A phenylalanine, the only aromatic residue of the site, stood on a helix of the target, the ribosomal processing cysteine protease Prp from Aerococcus. A neighbouring strand and loops completed the surface offered to a helical minibinder of 69 residues.

Target sequence: MIQAKFKCKDGSFVSMTVLGHALSGEYGHDIVCAAVSTLTFSLVNNLERLTQVAPIVDLDPDGGYLYCEIPADLDESQARIAQILFKSCYYALKDDVSASQPDYLQVSLNK

Starting binder: SPPTVDELKQIIRELAAEIDDPKVKGVAEQFLKNFNLPAHAIVLSSFITFLRNQLRREQAERARRSRQQ

The two are predicted to dock like this:
């Protein structure tokens, strides 16, 4: 089971944590892992590309953990972009991946 | 024509060899081992962009430290 956990504070996204084992050899799991990895690395890449500020990222070397946090030093325009990117990723994971593959991906939004 | 999985993997090997962060190198090793199907090209491509950004930041930090000595 892959878990994608989004943290919000005061109605704004703060961070995303992705937990799950790396590829297992199980066909269905590995398809969902590839989709989740693509969407979540795209979030990381596009945050830097579109805000010009690198997000805070942490990884485990076994590939089963990815953490991404919006940096504190964004101006108002950059922060708005970061919120749209996080919201886009959240809905893609929740409505486009987890909805059709609930046995492989759980998406949550923590207060 | 779009790059093959093998071509994307070669790019990953080259970038990871230049990267210092052992966590990032570890993820690269897992991706090289486990993403083998043509459909996996999409995740390898996104990861290559991540590696290029990582290497650029490491190179900038190396240059900054050299100037401060």
């Amino acid at each position: 089971m892959i878990q994608a956990k989004f943290k919000c504070k005061d109605g704004s996204f703060v961070s995303m944590t992705v937990l799950g084992h790396a590829l297992s050899g199980e066909y269905g799991h590995d398809i969902v892992c590839a989709a989740v990895s693509t969407l979540t690395f795209s979030l990381v890449n596009n945050l830097e590309r579109l805000t010009q500020v690198a997000p805070i990222v942490d990884l485990d070397p076994d590939g089963g953990y990815l953490y991404c946090e919006i940096p504190a030093d964004l101006d108002e325009s950059q922060a708005r972009i970061a919120q749209i990117l996080f919201k886009s990723c959240y809905y893609a994971l929740k409505d486009d991946v987890s909805a059709s593959q609930p046995d492989y991906l759980q998406v949550s939004l923590n207060k | 024509s779009p790059p093959t999985v093998d071509e994307l993997k070669q790019i990953i090997r080259e970038l990871a060899a230049e990267i210092d962060d052992p966590k990032v190198k570890g993820v690269a090793e897992q991706f090289l081992k486990n993403f083998n199907l043509p459909a996996h090209a999409i995740v390898l491509s996104s990861f290559i962009t991540f590696l290029r950004n990582q290497l650029r930041r490491e190179q900038a930090e190396r240059a900054r430290r050299s100037r401060q000595q």

All structures and outcomes here were computed, and none was measured. Each variant was built on the template, the best design up to that point, and compared with it.

## Variant 1: position 43

Isoleucine in place of Val43, in the binder's third helix, underperformed in silico. Valine had rested against target Ala34 and Ser37, with a backbone hydrogen bond to Thr38. Isoleucine reached target Phe41 but lost Ala34 and that bond, and binder Phe35 also left Ala34, suggesting crowding.

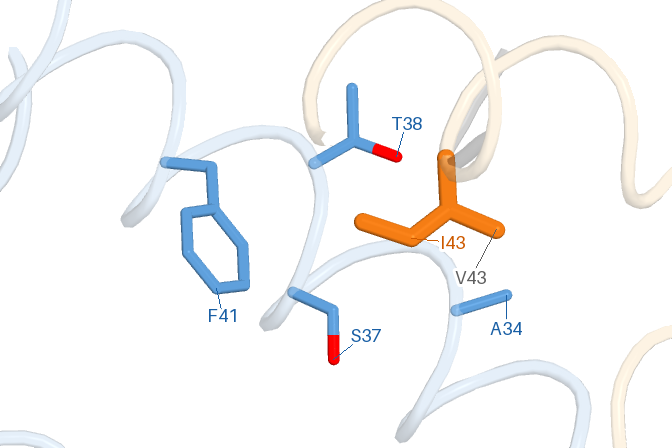
Isoleucine (orange) in place of Val43 (gray), with target Ala34, Ser37, Thr38 and Phe41 in blue. Each close-up shows one of several predicted models, with close polar atoms joined by dashes; the text goes by what most predictions agree on, which may be fewer bonds.

## Variant 2: positions 31, 34, 47 and 50

Valine in place of Phe31, tyrosine in place of both Asn34 and Phe47, and tryptophan in place of Phe50 gave a large predicted loss. The phenylalanines had all met target Phe41, while the asparagine touched target Leu23. The binder could not be placed reliably, and no single change could be blamed.

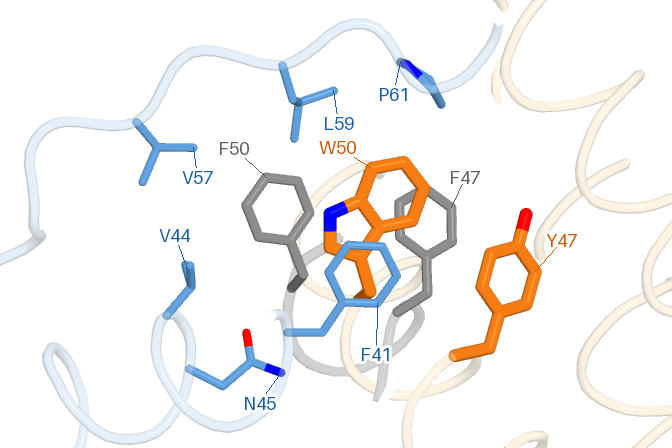
Tryptophan in place of Phe50 and tyrosine in place of Phe47, near target Phe41, Val44 and Leu59.

## Variant 3: position 43

Alanine in place of Val43 came out ahead in the prediction and became the template. It kept the contact with target Ala34 and the backbone bond to Thr38. New hydrogen bonds joined binder Ile42 to target Thr38 and binder Ser46 to target Ser42, so the smaller side chain probably let the helices settle closer.

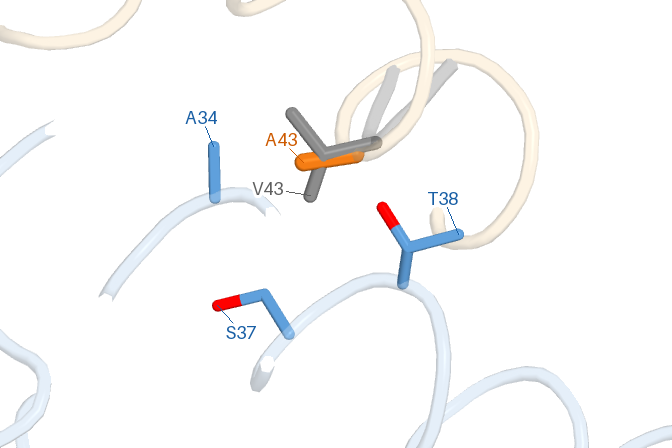
Alanine in place of Val43, beside target Ala34, Ser37 and Thr38.

## Variant 4: position 50

With valine in place of Phe50, in the third helix, the design was far less likely to bind, by the model. The ring had spanned target Phe41, Val44, Val57 and Leu59, a hydrophobic patch between helix and strand. Valine was presumably too short to cover it, and no dependable complex emerged.

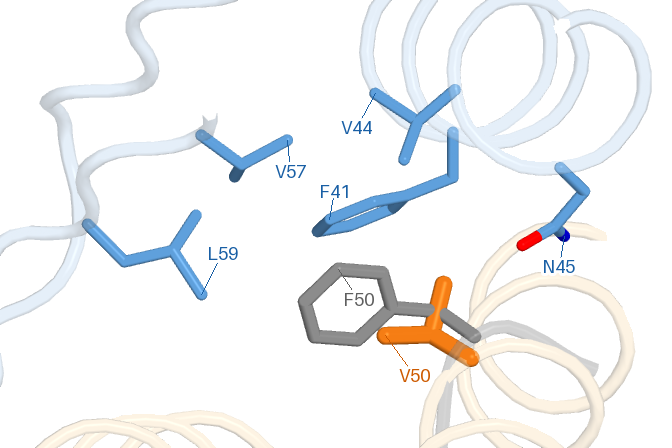
Valine in place of Phe50, with target Phe41, Val44, Val57 and Leu59.

## Variant 5: position 50

Alanine in place of Phe50 fell far behind in the prediction, with its placement uncertain. Since alanine suits a helix better than valine does, the likelier cause of both losses was the missing ring against the target's hydrophobic patch.

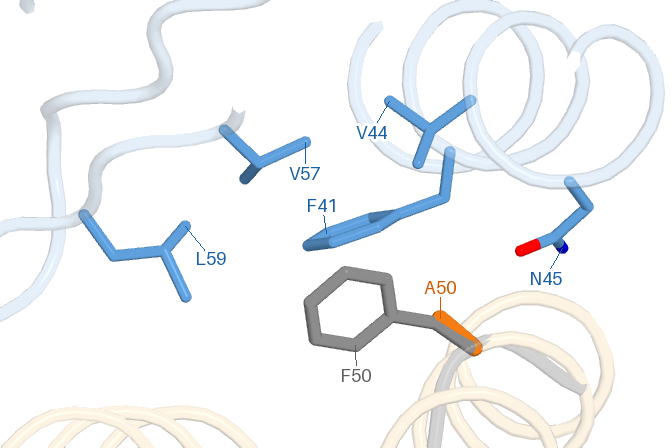
Alanine in place of Phe50, overlaid on the template's pose near target Phe41, Val44, Val57 and Leu59.

## Variant 6: positions 23, 27, 40 and 49

Phenylalanine in place of Lys23, isoleucine in place of Val27, lysine in place of His40 and histidine in place of Thr49 made a much poorer predicted binder. Lys23 had formed a salt bridge with target Asp58, Val27 and Thr49 had met target Leu59 and Asn45 respectively, and His40 had only grazed the surface. Losing the charge pair may have contributed, but there was no trustworthy structure to inspect.

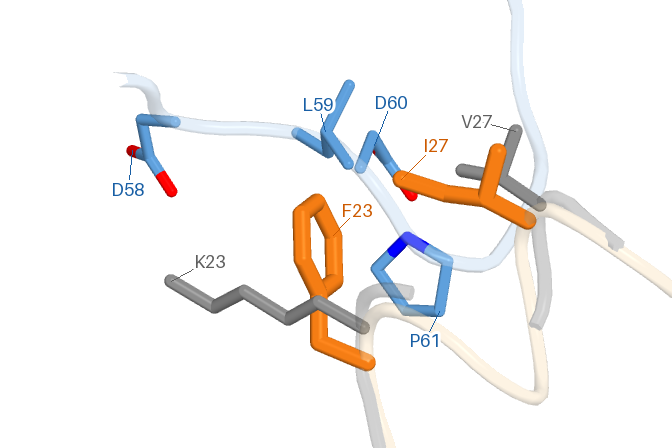
Isoleucine in place of Val27 and phenylalanine in place of Lys23, overlaid on the template's pose along target Asp58 to Pro61.

## Variant 7: position 49

Serine in place of Thr49, in the third helix, brought a predicted loss. Threonine had leaned on target Asn45, whereas serine only brushed Asn45 and Arg49. Threonine's methyl group apparently supplied useful packing, even against a polar partner.

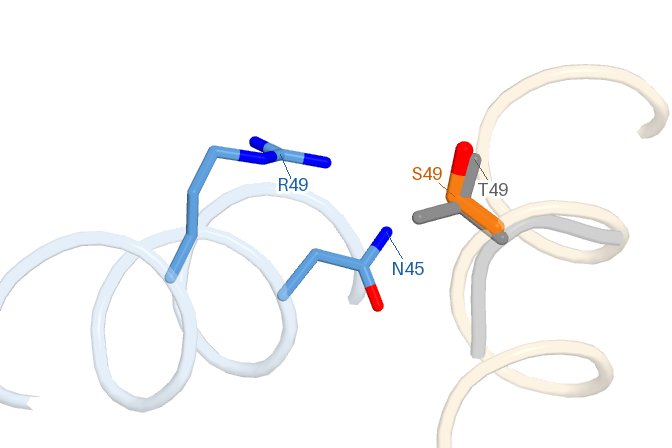
Serine in place of Thr49, beside target Asn45 and Arg49.

## Variant 8: position 34

Histidine in place of Asn34, in the second helix, outperformed the template in silico and was carried forward. Asparagine had simply touched target Leu23. Histidine kept that contact, hydrogen-bonded to the Leu23 backbone and reached target Ser24, suggesting that a flat, polar ring suited this loop.

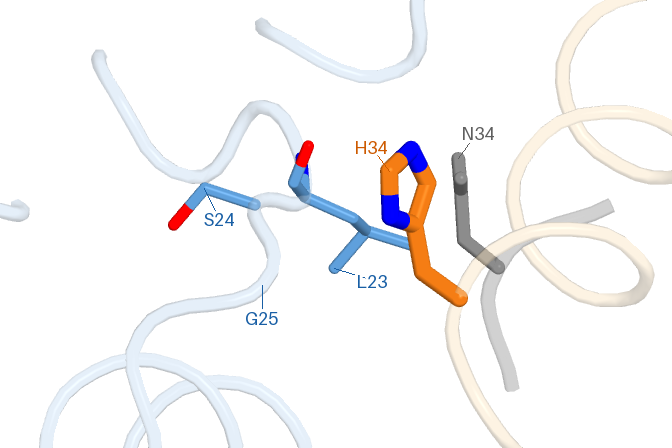
Histidine in place of Asn34, with target Leu23, Ser24 and Gly25.

## Variant 9: position 35

Tyrosine in place of Phe35, in a binder loop, came out about level in the prediction and was not adopted. The ring still lay against target Leu23, Cys33 and Ala34, and it added hydrogen bonds to Ser37 and the backbone of Cys33 and Ala34. These may only have repaid the cost of stripping water from the hydroxyl.

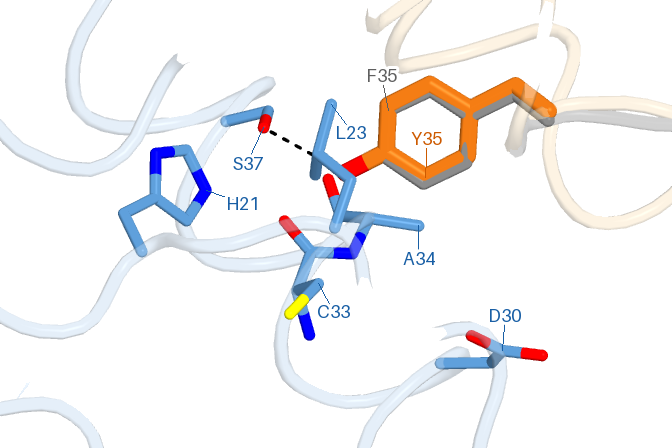
Tyrosine in place of Phe35, among target Leu23, Cys33, Ala34 and Ser37.

## Variant 10: position 27

Arginine in place of Val27, in the second helix, underperformed heavily in silico. It retained valine's contact with target Leu59 and the backbone bond to Pro61, and added hydrogen bonds to the backbone of Asp60 and Tyr65. The contacts did not explain the loss, though confining a long, charged side chain may have been costly.

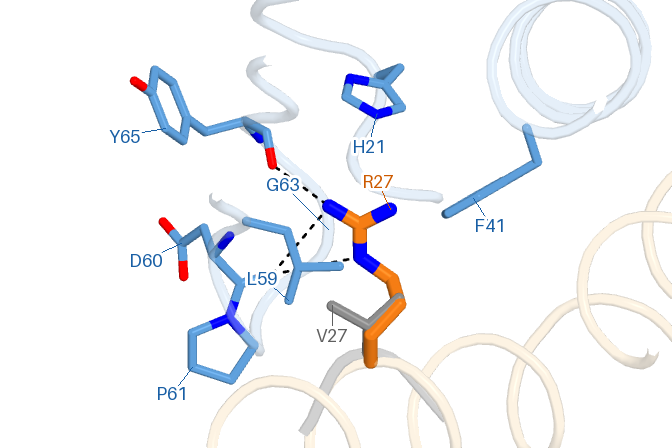
Arginine in place of Val27, with target Leu59, Asp60, Pro61 and Tyr65.

## Variant 11: position 26

Isoleucine in place of Gly26, in the second helix, produced a large predicted loss and no convincing docked arrangement. Glycine had only skimmed target Pro61, but a branched side chain there plausibly blocked the helix's approach to that loop.

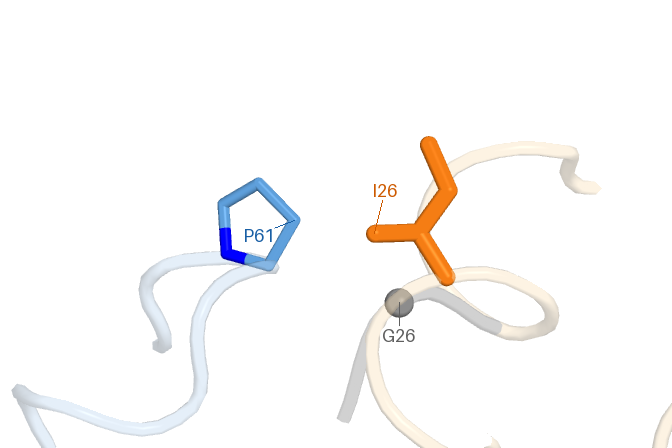
Isoleucine in place of Gly26, overlaid on the template's pose beside target Pro61.

## Variant 12: position 30

Leucine in place of Gln30, in the second helix, came out far behind in the prediction. Glutamine had lain against target Asp62. Leucine met target Pro61 instead, and the backbone bond between binder Val27 and Pro61 disappeared, as though the nonpolar side chain had shifted the helix along the loop.

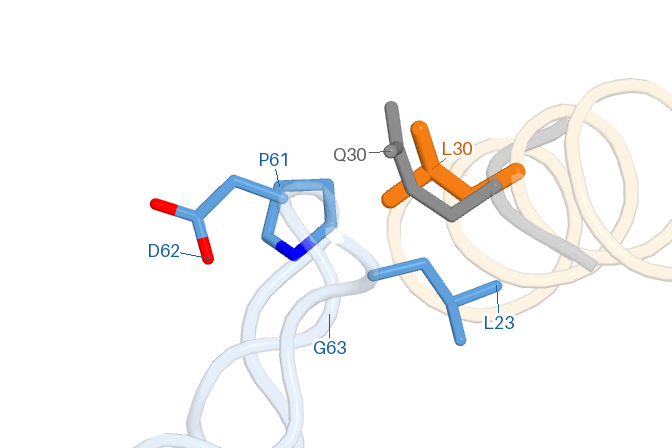
Leucine in place of Gln30, near target Pro61, Asp62 and Gly63.

## Variant 13: positions 23, 26, 49 and 57

Leucine in place of Lys23, serine in place of Gly26, isoleucine in place of Thr49 and glutamate in place of Arg57 left the design much less likely to bind, by the model. Its position on the target was unresolved. The changes removed the salt-bridge partners of target Asp58 and Glu48 and could have set like charges together at Glu48, although none was tested alone.

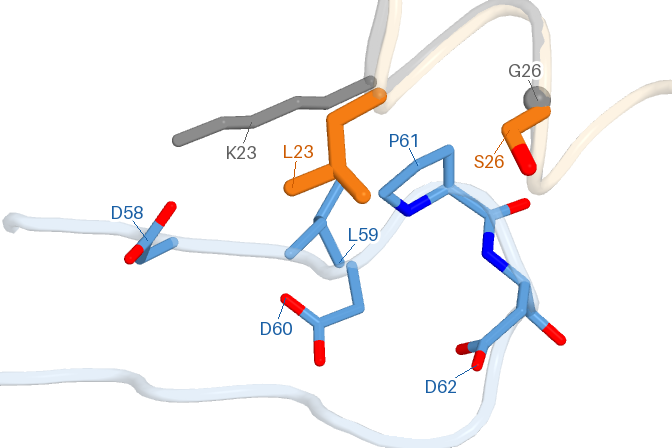
Leucine in place of Lys23 and serine in place of Gly26, overlaid on the template's pose along target Asp58 to Asp62.

## Variant 14: position 46

Proline in place of Ser46, in the third helix, made a poorer predicted binder. Contact with target Thr38 and the backbone bond to Asn45 survived, while the hydrogen bond to Ser42 went. Proline also lacks the amide hydrogen that a helix uses, so strain was a plausible cause.

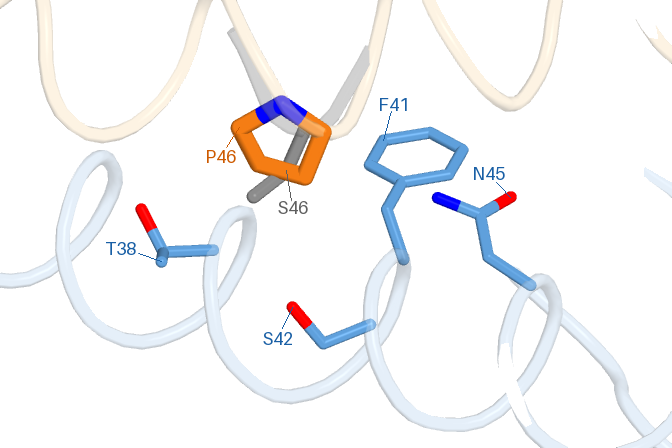
Proline in place of Ser46, with target Thr38, Ser42 and Asn45.

## Variant 15: positions 35, 42, 46 and 61

Tyrosine in place of Phe35, with alanine in place of each of Ile42, Ser46 and Glu61, gave a predicted gain and became the template. Tyrosine again hydrogen-bonded to target Cys33, Ala34 and Ser37. Binder Ala42 touched target Thr38 without the earlier backbone bond, and position 61 had no lasting target contact before or after.

Binder Ala46 gave up the bond to target Ser42, so that bond appeared dispensable and was unlikely to explain the proline result alone. The alanines may have steadied the third helix, but the credit belonged to the combination.

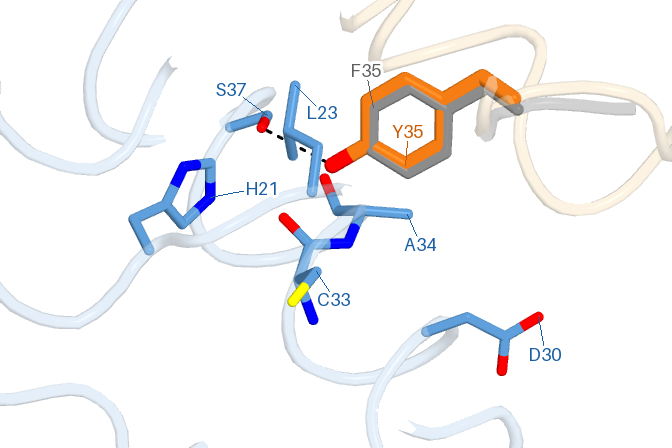
Tyrosine in place of Phe35, with target Cys33, Ala34 and Ser37.

## Variant 16: position 47

Leucine in place of Phe47, in the third helix, left the prediction essentially unchanged, and the template stayed. Both side chains pressed against target Phe41, suggesting that this hydrophobic contact did not require an aromatic ring.

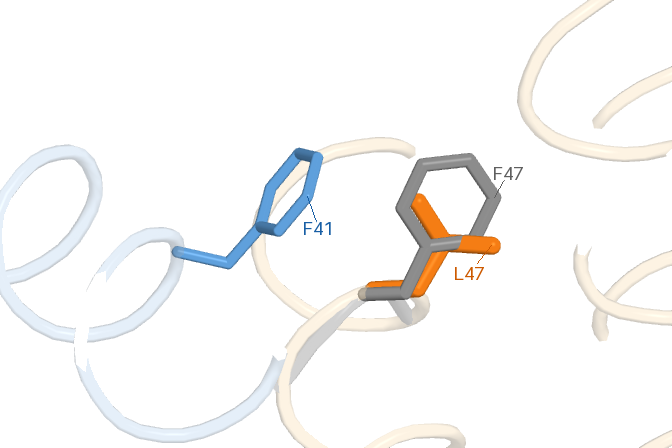
Leucine in place of Phe47, beside target Phe41.

## Variant 17: positions 27, 31, 34 and 46

Methionine in place of Val27, histidine in place of both Phe31 and Ala46, and glutamate in place of His34 underperformed by a wide margin in silico. Met27 reached target Phe41, His46 met target Thr38 and Ser42, and Glu34 bonded to the target Leu23 backbone. However, His31 scarcely reached Phe41, and binder Tyr35 lost its bonds to the target backbone. Those losses may have outweighed the additions, though the changes could not be judged separately.

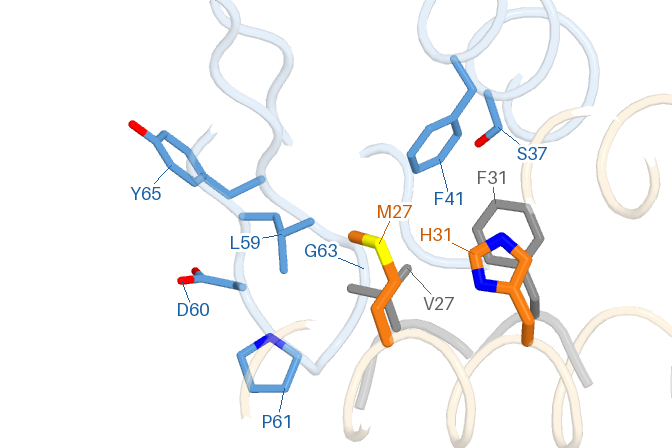
Methionine in place of Val27 and histidine in place of Phe31, near target Ser37, Phe41, Leu59 and Pro61.

## Variant 18: position 47

Tryptophan in place of Phe47 came out behind in the prediction. It still met target Phe41, but binder Phe31 parted from target Ser37, and binder Tyr35 from target Cys33. Since leucine had been tolerated, the larger ring probably displaced its neighbours.

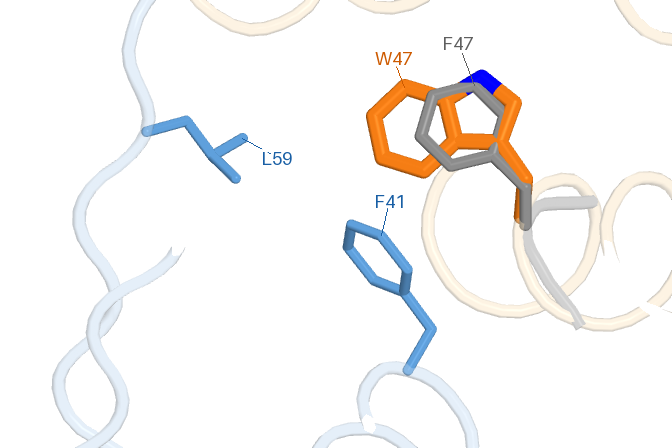
Tryptophan in place of Phe47, with target Phe41 and Leu59.

## The best design and what the predictions favored

The best design was variant 15, a far better predicted binder than the start, with a confidently modelled interface. It carried His34, Tyr35, Ala42, Ala43, Ala46 and Ala61.

Final binder: SPPTVDELKQIIRELAAEIDDPKVKGVAEQFLKHYNLPAHAAALSAFITFLRNQLRREQAARARRSRQQ

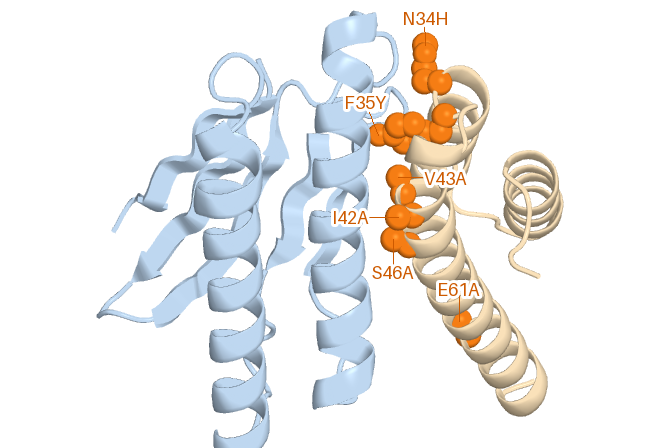
The whole final complex, with the target pale blue, the binder pale orange and side chains that differ from the start as orange spheres.

The predictions favored a hydrophobic cluster around target Phe41, made of binder Phe50, Phe31 and either phenylalanine or leucine at 47. Facing the target helix, they preferred a small residue at binder position 43, accepted alanines at 42 and 46, and ranked threonine above serine at 49. Histidine at 34 suited the target's Leu23 loop, with tyrosine or phenylalanine beside it at 35.

Along the target strand and the loop after it, the favored binder kept Gly26, a compact Val27 and a polar Gln30. Its Lys23 paired with target Asp58, and its Arg56 and Arg57 with target Glu48, although these charges were never tested individually.

By the model, the changes to avoid were a small residue at 50, added bulk at 26, 43 or 47, arginine at 27, leucine at 30 and proline at 46. A close fit appeared to count for more than extra hydrogen bonds.